# Fitting a minibinder to a hydrolase's helical surface

How do you cover a patch of oily side chains when charged groups sit all around it? Shielding hydrocarbon from water is favorable, but burying a charge without a partner is costly. That is the problem posed by this largely helical site on 3-hydroxyisobutyryl-CoA hydrolase from Pentapetalae, approached here with a 67-residue minibinder. Every structure and binding effect below is computed, not measured.

Target sequence: MKIVLLAALKKTVSICRLDVIDKCFSRRTVEEIISALEREAIQEPDEWISATLRALKKASPASLKISLRSIREGRFQEVGECLIREYRMVCHVLKGELSKDLVEGCRAVVIDKDRKPKWKPRRLEQVTDNMVDQYFKRMDEEELRDGRI

Starting binder: QSESEIEFLKEFLRKAFEAFKSGNIDFEKFVEPYLILASLILSFLSPDEELAKKALEEAKKFLKELN

The two are predicted to dock like this:
């Protein structure tokens, strides 16, 4: 959710970096955010920018896009509405029918510990708006009760 | 096997939600288990080993406190 983007920002925050953050993270898509950060890294090399780019490029491409969508939709919502949207999104992630990236990430981090997750899709460009939309659909109540998450 | 860890996450979510519905956890305390779950999910998708360790510790602590 917002967590992947927040983790990328967690490393350090300073007043001069706020200008870079506003400039790059105000872009509409994940691809544009990365492109803006890459241009900034060339113009004004900075370890924070480099670390942020590495984190974004390591993360599951689908997870980046669903996180950005969730953040953008939450801007104009009350807490209760945000929690319902987040719960719905988390259920779809745990259910694993839309993507196996959670299972693969768990394998790479906790099980095999090879730190080389094989994301599917592998590239941001392969993650379509329709794929992202699926993570925000209402869940069937019977499906949730039966533990099919 | 990573599938057993995912089943742990699902069961964790179910237990937290049922405790909330039954009145054992008020709305404010439901936020804590949600944040723990979100941290676990993030740790796998980033990926981030140190976050995974910390989030798993918090999840175990939370389940212990439910009893």

Each variant is made from, and compared with, the current lead, initially the starting binder. Residues belong to the binder unless marked as the target's.

## Variant 1: E5Q

E5, in the binder's first helix, rests against target C106. With glutamine there, computed binding is essentially unchanged, and the lead stays. Q5 keeps the contact, suggesting that the negative charge is dispensable.

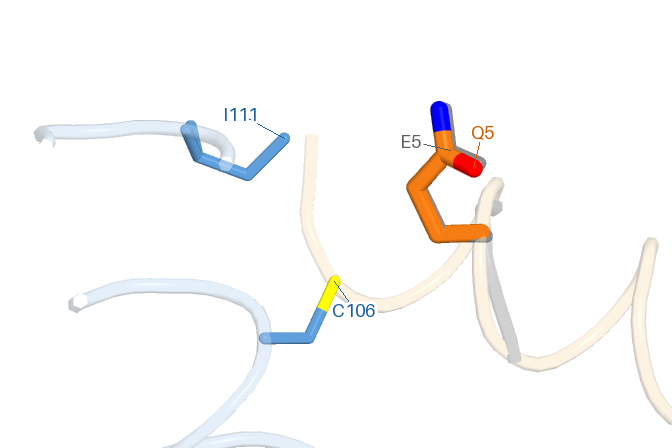
E5Q beside target C106 and I111, with the old side chain gray, the new one orange and target residues blue. The close-ups each come from a single predicted structure, whose polar contacts are dashed; the text follows the consensus of the predictions, so the two can differ.

## Variant 2: E5D

This edit shortens the same glutamate at target C106 while keeping its charge. Computed binding goes down. D5 still touches C106, but S2 loses its hydrogen bond and packing with target V103, despite new contacts farther along the helix. Length seems to matter more than charge.

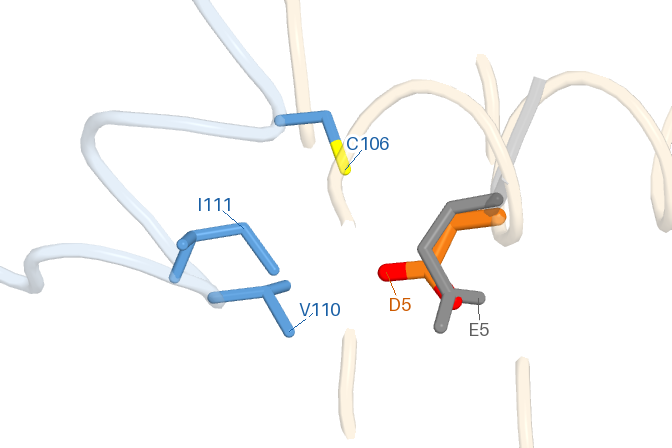
E5D with target C106, V110 and I111.

## Variant 3: S2W, R14Y

S2 touches target V103, C106 and R107 and hydrogen-bonds to the V103 backbone; R14 bonds to the backbone of target G147. The variant is expected to be a weaker binder. No reliable binding arrangement emerges. Tryptophan may crowd position 2, though losing arginine could also matter.

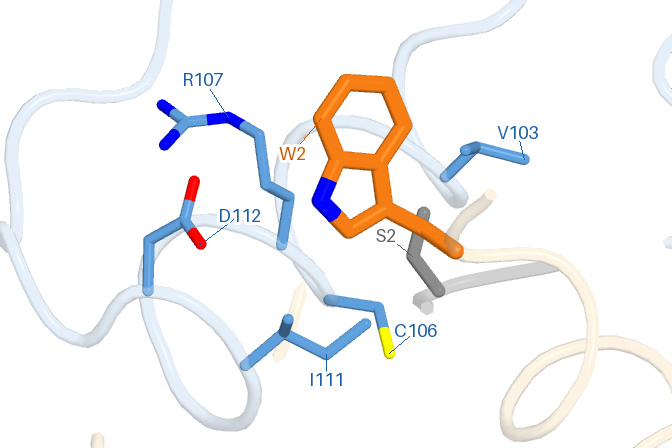
S2W near target V103, C106 and R107.

## Variant 4: Y34F, L42F, P47V

In the second helix, Y34 hydrogen-bonds to target E86, while L42 has no consistent partner. The loop residue P47 touches target K58, V109 and P117. Computed binding goes up, making this the current lead.

F34 packs against target L83, E86, Y87 and V90, F42 reaches target V4, and V47 adds target R115. Broader packing plausibly outweighs the lost hydrogen bonds, including S46's to target A59, but no edit can be credited alone.

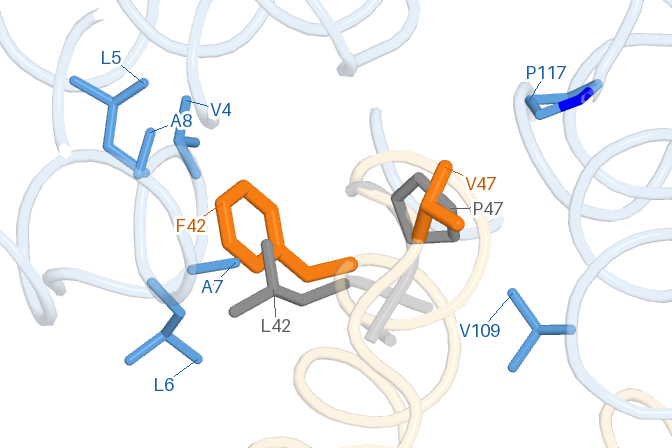
P47V and L42F with target residues including V4, V109 and P117.

## Variant 5: L45N, V47Y, D48K

L45 lies against target S60, S63, D101 and L102, with a backbone hydrogen bond to S60. V47 meets target K58, V109, R115 and P117, and D48 grazes V109. Computed binding drops sharply, and the model cannot place the binder with confidence. Losing leucine's oily surface is one suspect, alongside a bulkier loop and a reversed charge.

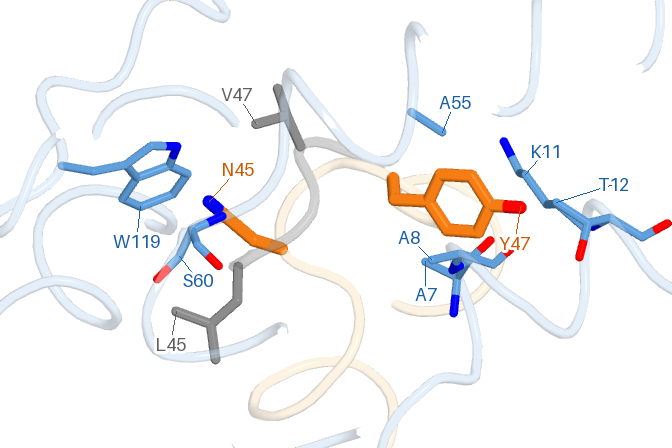
L45N and V47Y laid onto the lead's pose, near target A55, S60 and W119.

## Variant 6: S2A

Alanine removes the hydroxyl from S2, which hydrogen-bonds to the backbone of target V103. This is expected to be a stronger binder and becomes the current lead. A2 keeps the packing on target V103, C106 and R107 without that bond, and Q1 now meets target I111. A small, helix-friendly residue apparently suits this spot.

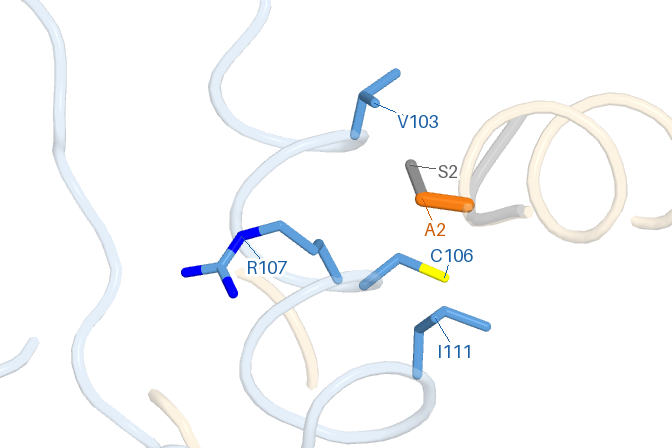
S2A among target V103, C106, R107 and I111.

## Variant 7: F30K, F44Q

F30 only brushes target Y87, whereas F44 covers target L102, G105, C106 and V110. Computed binding falls steeply, leaving no dependable model of the complex. Putting a polar amide on F44's largely nonpolar patch is the likelier cause, although the edits are not separated.

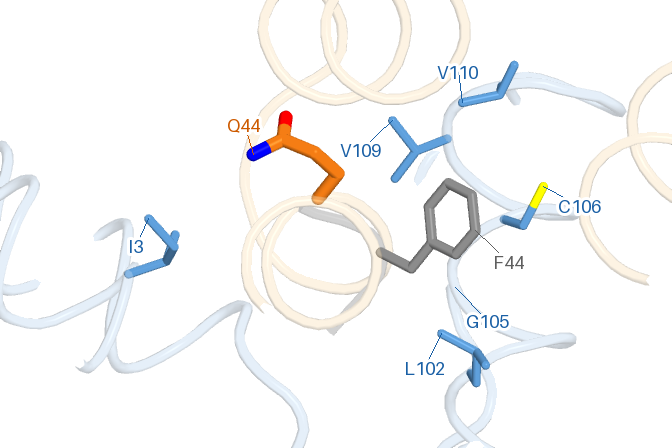
F44Q with target L102, G105, C106 and V110.

## Variant 8: Q1Y, D48I

Q1 sits against target I111, and D48 makes glancing contact with target V109. A much weaker binder is expected, and its placement is uncertain. These modest contacts don't explain so large a loss.

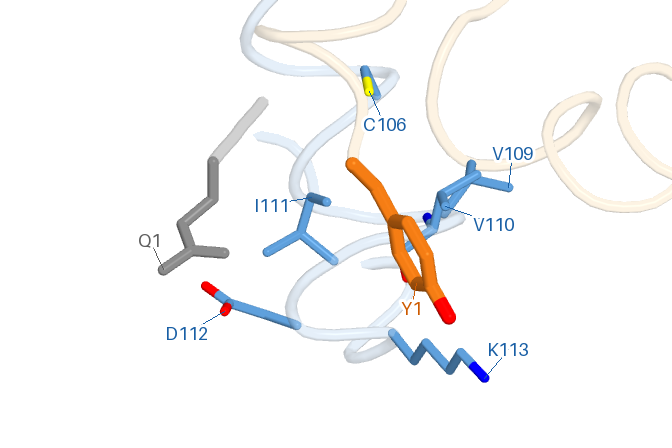
Q1Y laid onto the lead's pose, near target V110, I111 and D112.

## Variant 9: I41A

I41 reaches from the second helix to target V90, L94 and L102. Trimming it sends computed binding down. A41 just grazes L102, probably leaving a hydrophobic gap that K10's regained hydrogen bond to target I149 cannot offset.

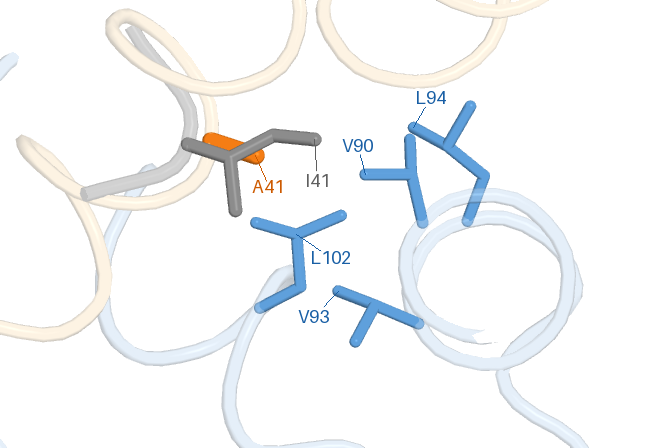
I41A facing target V90, V93, L94 and L102.

## Variant 10: E5Q, L9F, F44H

E5 touches target C106, L9 touches target L94, and F44 spans the patch around target L102 and C106. Computed binding goes far down, with no convincing docked structure. E5Q was harmless alone, so suspicion falls on the larger residue at 9, the more polar ring at 44, or both.

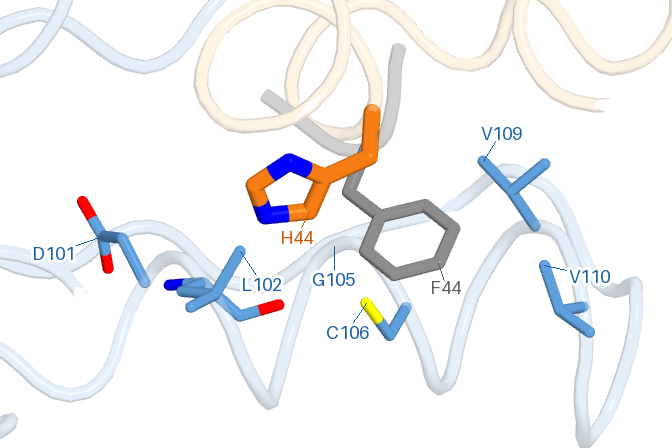
F44H with target L102, G105, C106 and V110.

## Variant 11: Q1S, F17L

Q1 rests on target I111, while F17 scarcely reaches target Y87. Together these edits raise computed binding, and both carry forward in a new lead. S1 largely releases I111, but L17 settles against Y87. Leucine may fit there better than a rigid ring, though the serine could contribute too.

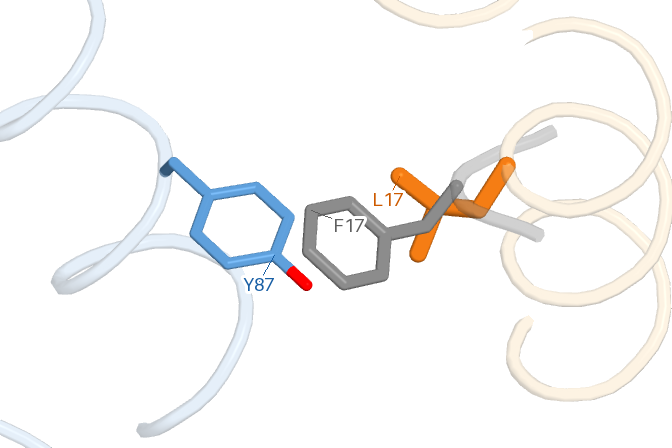
F17L beside target Y87.

## Variant 12: F34Y, L45F, E49D

F34 contacts target E86, Y87 and V90, L45 sits by target S60 and L102, and E49 forms a salt bridge with target R115. Computed binding holds level, so the lead is retained.

Y34 loses most of its packing and I41 loses target L94, while F45 adds target M1 and V93, and D49 preserves the salt bridge. Gains and losses may cancel.

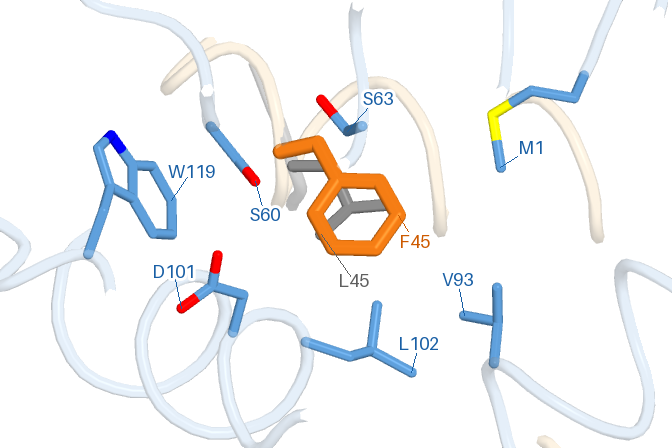
F34Y's companion edit L45F, with target M1, S60, V93 and L102.

## Variant 13: I6V

I6 nestles against target L102 and V103. Removing one carbon makes no real difference to computed binding, and the lead keeps isoleucine. V6 maintains both contacts, so a smaller branched hydrocarbon appears sufficient.

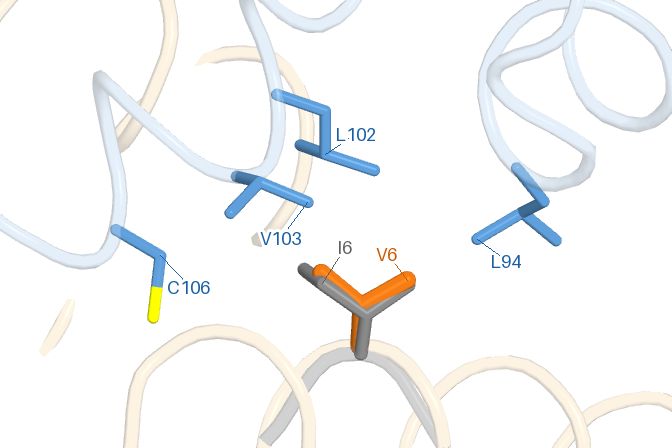
I6V with target L94, L102, V103 and C106.

## Variant 14: S1A, E3D, L45A

S1 and E3 lightly touch target I111 and V103, respectively; L45 packs against target S60, S63, D101 and L102. The result is expected to be a far weaker binder. A1 and D3 keep their faint contacts, but A45 retains only the backbone bond to S60. That points to the missing leucine side chain, without isolating it.

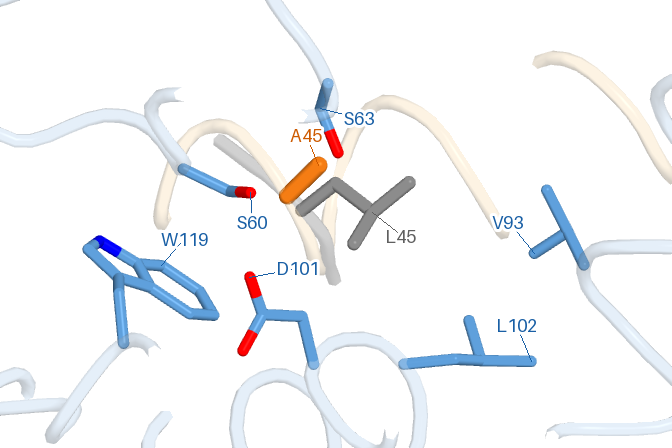
L45A with target S60, S63, D101 and L102.

## Variant 15: F27K, I41R

F27 leans on target L83, and I41 on target V90, L94 and L102. With positive charges at both positions, computed binding declines. K27 has no lasting contact, R41 shifts to target M89 and V93, and F34 loses V90. Charged side chains seem poor substitutes on these oily surfaces.

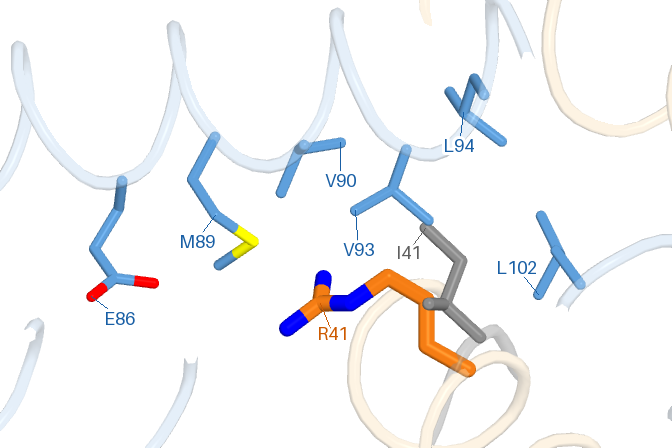
I41R near target M89, V90, V93, L94 and L102.

## Variant 16: I6S

Serine replaces the isoleucine that meets target L102 and V103. Down goes computed binding, by a wide margin. S6 only skims target L94 and V103, while K10 and F34 lose packing on target I149 and Y87, respectively. Since valine was tolerated, serine is probably too small, too polar, or both.

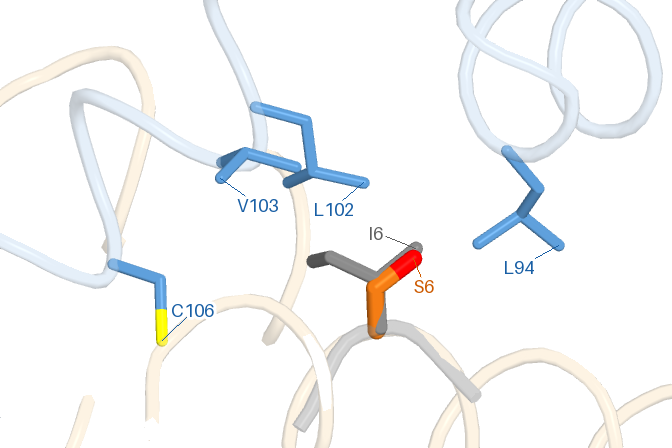
I6S with target L94, L102, V103 and C106.

## Variant 17: K10W

K10 lies along target L94 and I149 and hydrogen-bonds to the I149 backbone. The tryptophan variant is expected to be a weaker binder. W10 touches target L94 and K95 but gives up I149, suggesting that lysine's flexible reach is worth more here than extra bulk.

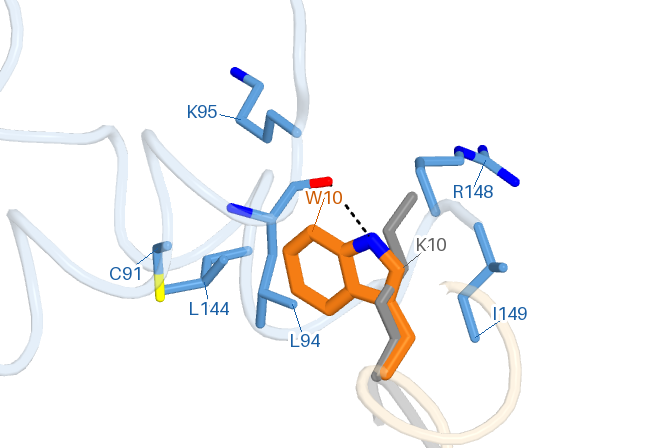
K10W near target L94, K95 and I149.

## Variant 18: F44N

This time F44, on target L102, G105, C106 and V110, is edited alone. Computed binding plunges, and the binder has no well-defined position. A short polar side chain presumably cannot cover this patch, which also fits the earlier glutamine and histidine variants.

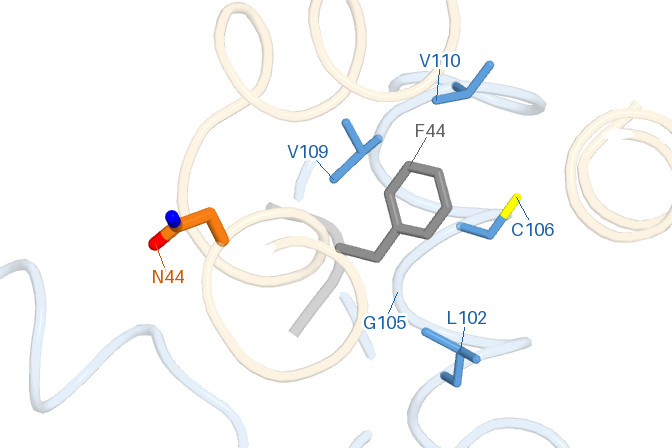
F44N laid onto the lead's pose, with target L102, G105, C106 and V110.

## Variant 19: A38K, F44L

A38 has no regular target partner, while F44 occupies the patch around target L102 and C106. Computed binding goes up, and the variant takes over as the current lead.

L44 packs against target L102, C106 and V109, so a ring appears unnecessary if the residue stays hydrophobic. K38 touches target V90 and forms a salt bridge with target E86, despite a nearby like charge on target K2. Elsewhere, K21 pairs with target D146 and F42 meets target S63 and I66, while I41 loses V90. Either edit could drive the gain.

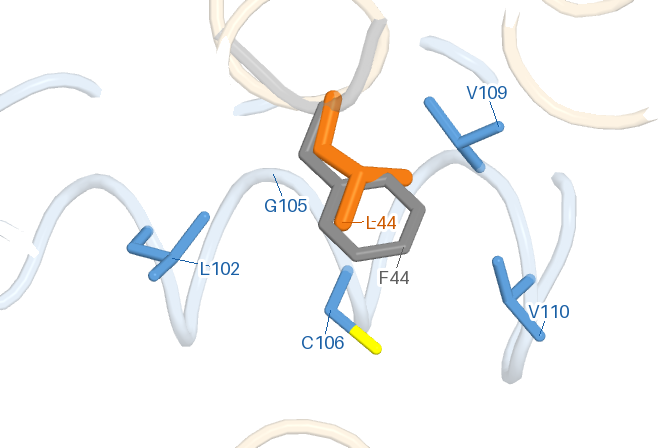
F44L with target L102, C106, V109 and V110.

## The resulting design

Variant 19 is the best overall, carrying Q1S, S2A, F17L, Y34F, A38K, L42F, F44L and P47V. It is expected to be a much stronger binder than the starting design, and its interface is modelled with confidence.

Final binder: SAESEIEFLKEFLRKALEAFKSGNIDFEKFVEPFLILKSLIFSLLSVDEELAKKALEEAKKFLKELN

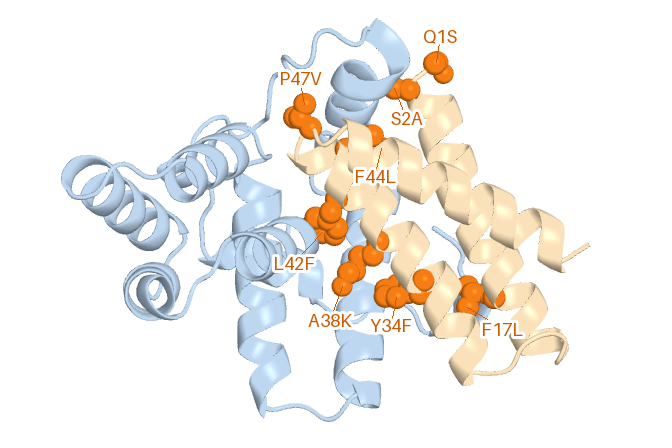
The final complex, with the target pale blue, the binder pale orange and side chains that differ from the start as orange spheres.

## What this target wants

The predictions favor a hydrophobic center built around target L102: isoleucine or valine at binder position 6, isoleucine at 41, and leucine or phenylalanine at 44 and 45. L17 and F34 extend that surface over target Y87, and F42 and V47 widen it, though all arrived with other edits.

Toward the edges, the models prefer alanine at 2, glutamate or glutamine at 5, and lysine over tryptophan at 10. Binder K21, K38 and E49 supply complementary charges for target D146, E86 and R115.

Avoid polar replacements at 6 and 44, shortening 5 to aspartate, and trimming 41 to alanine. Variants with several edits also caution against a charge at 41, a small or polar residue at 45, and large rings at the binder's N-terminus.